The target is a DUF305 domain-containing protein from Pseudomonadota.

Target sequence: MRSIRSTFICACLLPFFTVGAQAHDHAALPVTHGTPEAAFMQDNQVAMDKMMAGMAIKPAGNIDEDFLAMMASHHQGAIDMAMAELRYGTHPQLRRIAQEIIVTQQQEITAMYQALGKPLPPSQPAPDQITPVSQPVP

Starting antibody Fv, numbered sequentially along each chain: VH: QVQLVQSGAEVKKPGASVKVSCKAFGYTFTSYPMHWVRQAPGQGLEWVGWIGPQYGFTNYAQKFQGRVTMTRDTSISTAYMELSRLRSDDTAVYYCARLIEAGTLQTIWGQGTMVTVSS VL: DIQMTQSPSSVSASVGDRVTIACRASESVVEVLNWYQQRPGKAPQLLIYAADLLESGVPSRFSGSGSGTDFTLTINSLQPEDFATYYCQQEYNSPYTFGGGTKLEIK

All structures and binding outcomes described here were computed, and none was measured in an experiment.

## Candidate 1: light-chain Glu31Gly

Light-chain Glu31, in CDR-L1, lay against target Leu86 and Arg87 and hydrogen-bonded to the Arg87 backbone. Replacing it with glycine ranked better, and this candidate became the parent. Gly31 only grazed Leu86, so the contacts did not explain the gain. Perhaps holding a carboxylate beside a leucine had cost more than the hydrogen bond repaid.

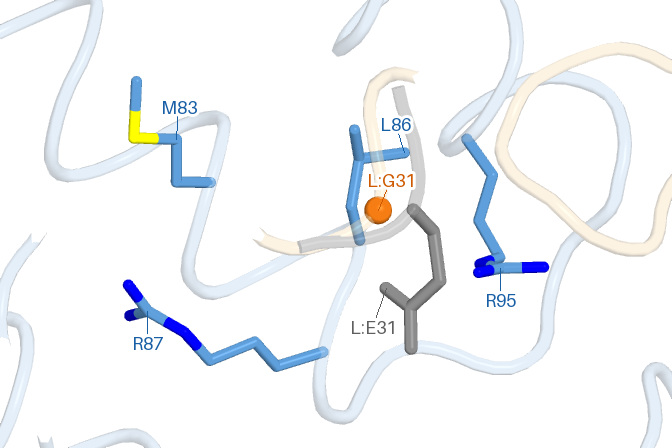
Light-chain Glu31Gly, with the old side chain in gray, the new residue in orange, and target Met83, Leu86, Arg87 and Arg95 in blue. Throughout, dashed lines are the polar contacts of just the one model drawn; only those that persist from model to model count as bonds in the text.

## Candidate 2: heavy-chain His35Ser

Heavy-chain His35, in CDR-H1, made only glancing contact with target Gln107. Serine here ranked far worse and was dropped. No reliable model of the complex emerged. This position usually faces the junction of the variable domains, so the histidine may have been supporting the binding loops.

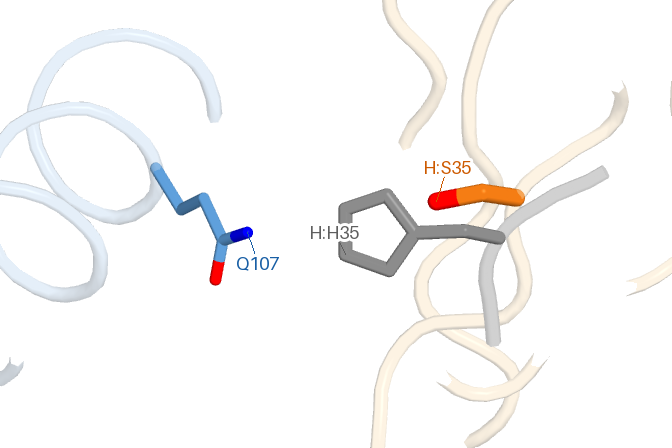
Heavy-chain His35Ser near target Gln107.

## Candidate 3: heavy-chain Gly56Ser/light-chain Leu53Tyr

Heavy-chain Gly56, in CDR-H2, brushed target Gln114, while light-chain Leu53, in CDR-L2, rested on target Pro92 and Arg95. The pair of mutations was predicted to be very harmful, and the parent stood. The antibody could not be placed with confidence. Tyrosine may have been too bulky, or the turn may have needed glycine, but the effects could not be separated.

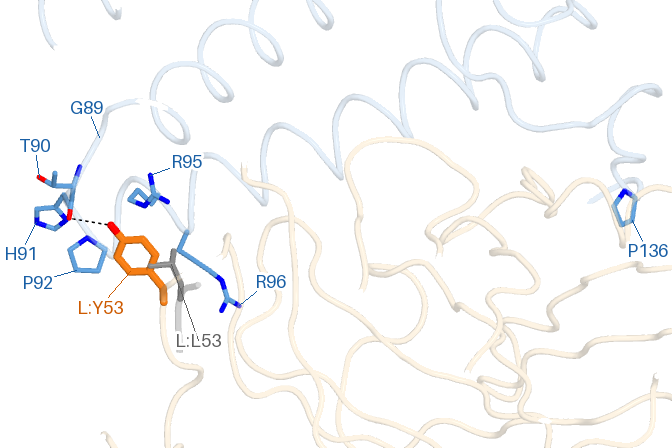
Light-chain Leu53Tyr among target residues including Pro92, Arg95 and Arg96.

## Candidate 4: heavy-chain Thr104Gly

Heavy-chain Thr104, in CDR-H3, used its backbone to hydrogen-bond to target Arg96. Removing its side chain was predicted to be harmless but no help, so the mutation was not kept. Gly104 made a backbone bond to target Glu100 instead, apparently an even trade.

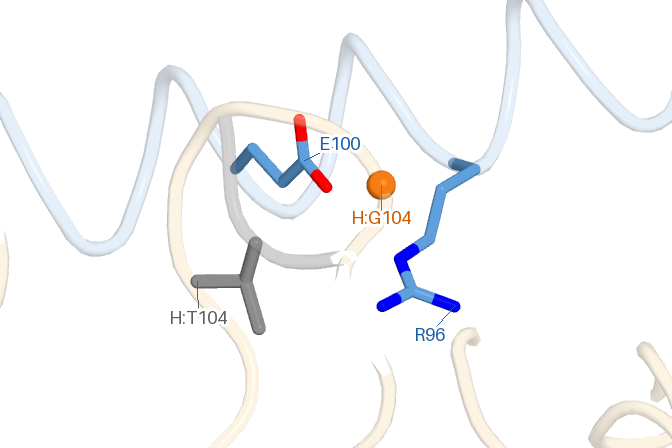
Heavy-chain Thr104Gly near target Arg96 and Glu100, with the parent superposed on the new pose.

## Candidate 5: heavy-chain Pro33Ser

Heavy-chain Pro33, in CDR-H1, sat against target Gln107. The serine candidate ranked better and became the parent. Ser33 hydrogen-bonded to Gln107, while in heavy-chain CDR-H3, Thr104 gained a bond to target Arg96 and Gly103 lost its backbone bond to target Glu100. A small hydroxyl probably suited the glutamine amide better than a nonpolar ring did.

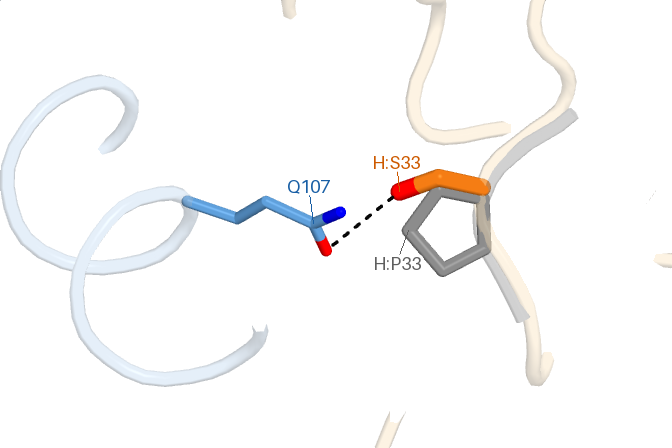
Heavy-chain Pro33Ser beside target Gln107.

## Candidate 6: heavy-chain Ile100Trp

Heavy-chain Ile100, in CDR-H3, leaned on target Gln99. Tryptophan ranked far worse, and isoleucine stayed. The indole spread across target Arg96, Gln99 and Glu100, and heavy-chain Ala102 also met that glutamate. However, heavy-chain Thr104 lost its hydrogen bond to Arg96, and light-chain Ala50 its backbone bond to target Arg95. The large ring seems to have wedged polar partners apart.

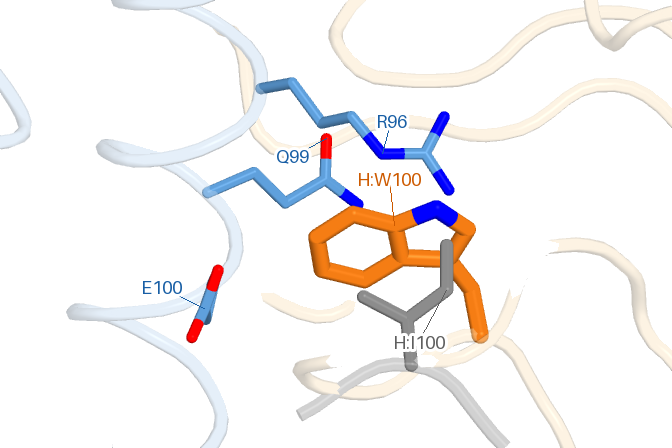
Heavy-chain Ile100Trp with target Arg96, Gln99 and Glu100.

## Candidate 7: heavy-chain Leu105Asp/light-chain Gly31Met

Heavy-chain Leu105, in CDR-H3, scarcely reached target Arg96, and light-chain Gly31 skimmed target Leu86. Together the mutations were predicted to be helpful, and both were carried forward. Met31 nestled against target Leu86 and Arg87, Asp105 remained at the fringe of Arg96, and light-chain Glu91 gained a backbone hydrogen bond to target Gln106. Methionine plausibly restored the original glutamate's packing without its charge, and aspartate may have complemented the nearby arginine, though neither was tested alone.

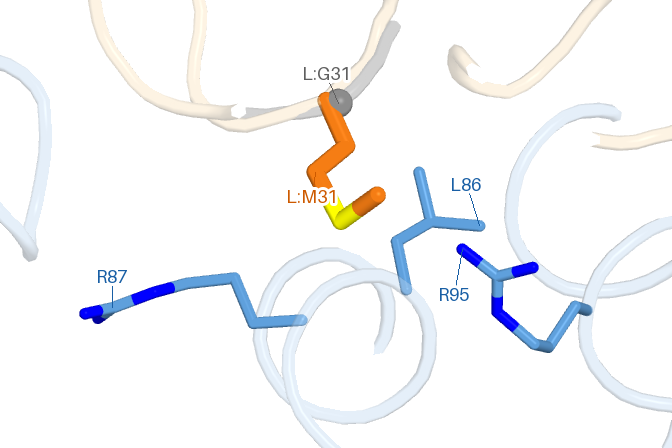
Light-chain Gly31Met with target Leu86, Arg87 and Arg95.

## Candidate 8: heavy-chain Ser33Asn/light-chain Leu53Glu/Glu91Arg

Heavy-chain Ser33 bonded to target Gln107, and light-chain Leu53 covered target Pro92 and Arg95. Light-chain Glu91, in CDR-L3, touched target Val103 and hydrogen-bonded to Gln99 and, through its backbone, Gln106. This combination ranked worse and was set aside.

Glu53 kept its packing and formed a salt bridge with Arg95. Heavy-chain Ile100 reached target Arg96, and heavy-chain Glu101 bonded to Gln107. But Asn33 nearly let go of Gln107, and Arg91 retained only the Val103 contact. The lost bonds to the glutamines may have outweighed the gains.

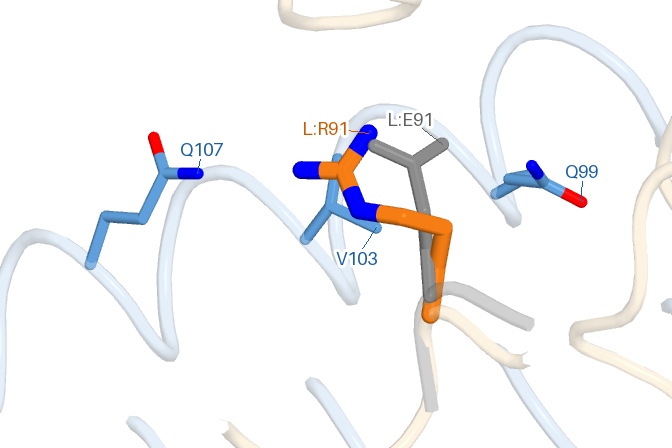
Light-chain Glu91Arg with target Gln99, Val103 and Gln107.

## Candidate 9: heavy-chain Glu101Thr

In the parent, heavy-chain Glu101 of CDR-H3 lightly touched target Glu100, Val103, Thr104 and Gln107. Threonine was predicted to be very harmful and was not retained. Its backbone hydrogen-bonded to target Arg96, which also gained a bond from light-chain Tyr49. Meanwhile heavy-chain Ala102 lost its hold on target Thr104, and heavy-chain Thr104 its backbone bond to Arg96. A beta-branched residue here may have bent the loop unfavorably.

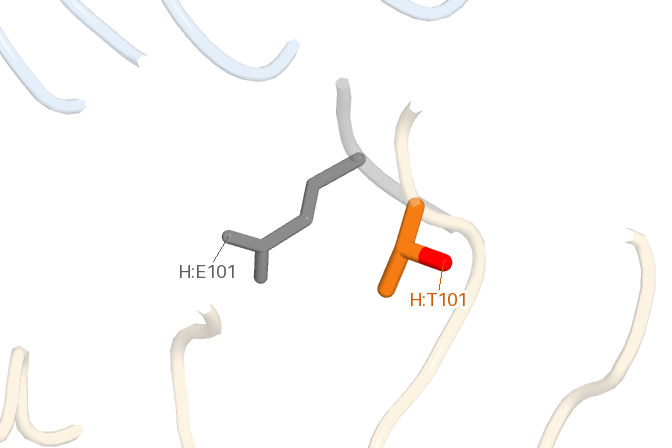
Heavy-chain Glu101Thr, with the parent superposed on the new pose.

## Candidate 10: light-chain Asn93Ser

Light-chain Asn93, in CDR-L3, had marginal contact with target loop residues Ser123 and Gln124. With serine the ranking hardly moved, and the parent was kept. Ser93 grazed target Gln106 and Ser123, and light-chain Val32 picked up target Met83. Either small polar residue seemed adequate at this edge.

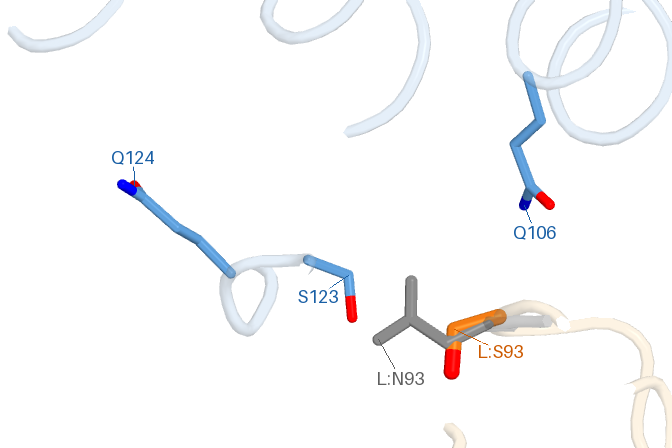
Light-chain Asn93Ser near target Gln106, Ser123 and Gln124.

## Candidate 11: heavy-chain Asn59Ser/light-chain Leu53Phe

Heavy-chain Asn59, in CDR-H2, rested on target Thr110, and light-chain Leu53 on target Pro92 and Arg95. The double mutant ranked far worse and was discarded. It gave no trustworthy binding geometry. As in candidate 3, an aromatic ring replacing Leu53 was a suspect, but the accompanying mutation could equally have been responsible.

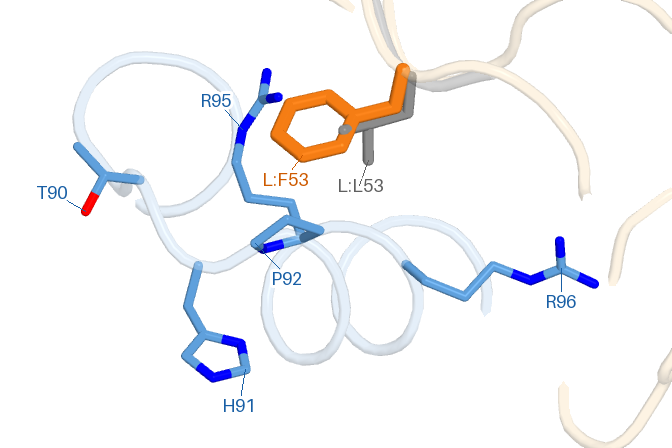
Light-chain Leu53Phe, superposed on the parent's pose, near target residues including Pro92, Arg95 and Arg96.

## Candidate 12: heavy-chain Thr104Leu

Heavy-chain Thr104 still held target Arg96 through a backbone hydrogen bond. Leucine ranked worse, leaving the parent unchanged. It lay against Arg96 without that bond. Heavy-chain Ile100 and Glu101 settled onto target Val103, and Glu101 onto target Thr104, which heavy-chain Ala102 released. Since glycine had been tolerated, added bulk probably shifted the loop at the expense of its backbone bonds.

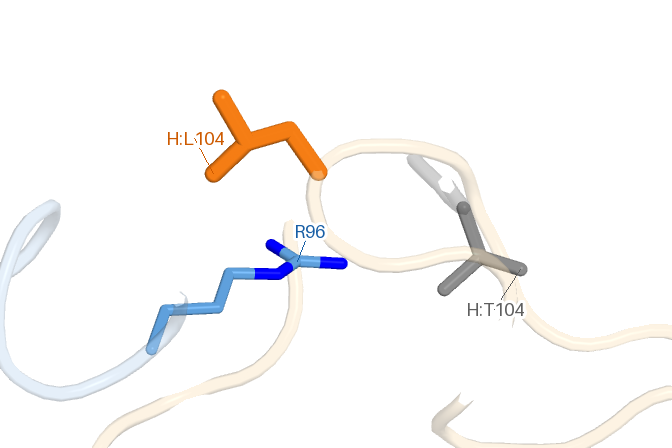
Heavy-chain Thr104Leu beside target Arg96, with the parent superposed on the new pose.

## Candidate 13: heavy-chain Glu101Thr/Ala102Leu/Thr104Gly

Heavy-chain Glu101 was only loosely engaged, Ala102 touched and backbone-bonded to target Thr104, and heavy-chain Thr104 bonded to target Arg96. This set was predicted to be harmful and was not adopted. Thr101 brushed target Glu100, and Leu102 kept the packing but not the bond. The backbones of heavy-chain Gly104 and Asp105 bonded to Glu100 and Arg96 respectively, while light-chain Glu91 lost its bond to target Gln106. Thr101, already costly alone, was the likeliest burden.

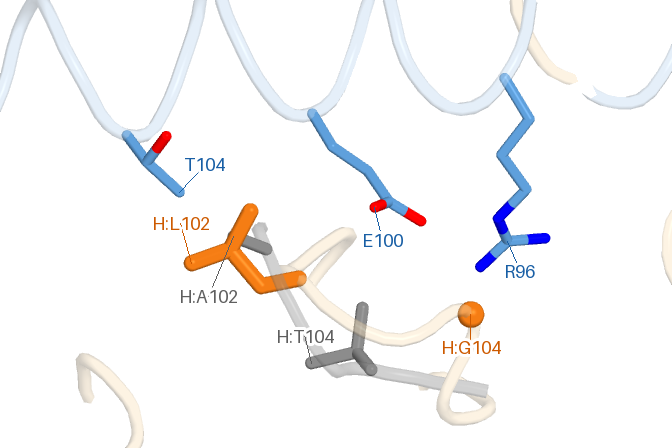
Heavy-chain Ala102Leu/Thr104Gly with target Arg96, Glu100 and Thr104.

## Candidate 14: heavy-chain Glu101Ser/Ala102Arg/Thr104Gly

The same heavy-chain residues changed again: the loosely engaged Glu101, Ala102 on target Thr104, and Thr104 on target Arg96. This version ranked better and became the parent. Ser101 skimmed target Glu100, Val103 and Thr104, and Arg102 just reached Glu100. Heavy-chain Gly104 and Asp105 made the same backbone bonds as in candidate 13, but light-chain Glu91 kept its bond to target Gln106.

The advantage over that candidate lay in Ser101 and Arg102 taken together. Unbranched serine may have eased the loop, and arginine may have offered a favorable charge near Glu100, although no salt bridge appeared.

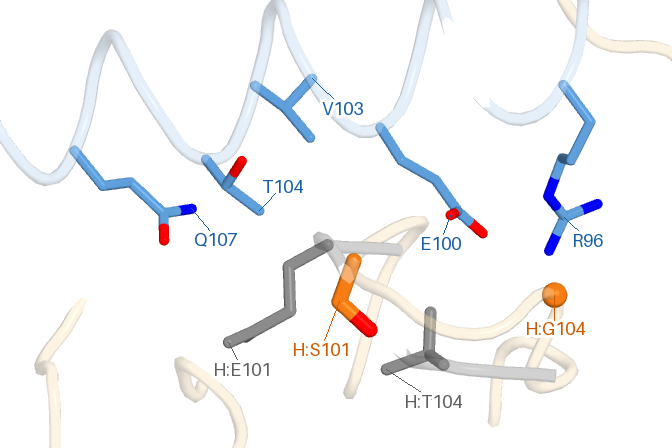
Heavy-chain Glu101Ser/Thr104Gly with target Arg96, Glu100, Val103, Thr104 and Gln107.

## Candidate 15: heavy-chain Gly52Leu

Heavy-chain Gly52, in CDR-H2, had no consistent contact with the target. Leucine was predicted to be helpful and was kept. It pressed against target Gln107, probably filling an empty space beside a residue already held by heavy-chain Ser33 and Trp50.

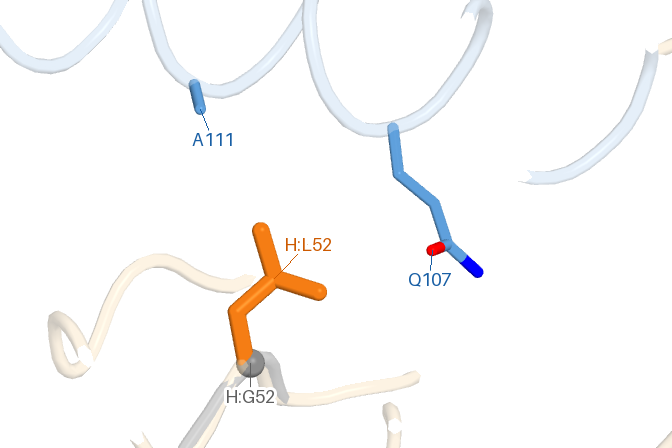
Heavy-chain Gly52Leu with target Gln107 and Ala111.

## The final design and what the predictions favor

Candidate 15 was the best overall: VH: QVQLVQSGAEVKKPGASVKVSCKAFGYTFTSYSMHWVRQAPGQGLEWVGWILPQYGFTNYAQKFQGRVTMTRDTSISTAYMELSRLRSDDTAVYYCARLISRGGDQTIWGQGTMVTVSS VL: DIQMTQSPSSVSASVGDRVTIACRASESVVMVLNWYQQRPGKAPQLLIYAADLLESGVPSRFSGSGSGTDFTLTINSLQPEDFATYYCQQEYNSPYTFGGGTKLEIK

It carried heavy-chain Pro33Ser/Gly52Leu/Glu101Ser/Ala102Arg/Thr104Gly/Leu105Asp and light-chain Glu31Met. It ranked far better than the start, with a confidently predicted interface.

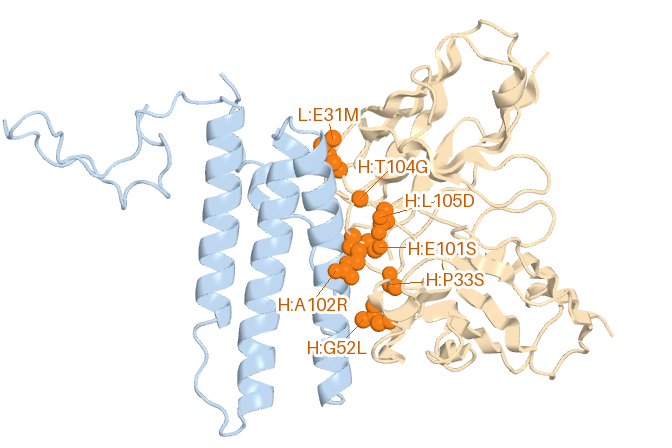
The final complex, with the target in pale blue, the antibody in pale orange and side chains that differ from the start as orange spheres.

On this largely helical site, the predictions favor hydrogen-bonding partners for the target's glutamines: light-chain Asn34 and Glu91 for Gln99, light-chain Tyr96 for Gln106, and heavy-chain Ser33 for Gln107, flanked by nonpolar Trp50 and Leu52. Acidic light-chain Asp52 and Glu55 paired with target Arg95 and Arg96, while aromatic heavy-chain Phe57 covered target Ala111 to Ala115 and light-chain Tyr92 covered target Met83 and Ala126, though these positions were never varied.

The predictions also favor an uncharged light-chain residue 31 beside target Leu86, and a heavy-chain CDR-H3 with small residues at 101 and 104 that presents its backbone to target Arg96 and Glu100. In the heavy chain, they argue against tryptophan at 100, threonine at 101, leucine at 104 and serine at 35. Light-chain Leu53 and Glu91 seem best left alone, although they were only ever changed alongside other mutations.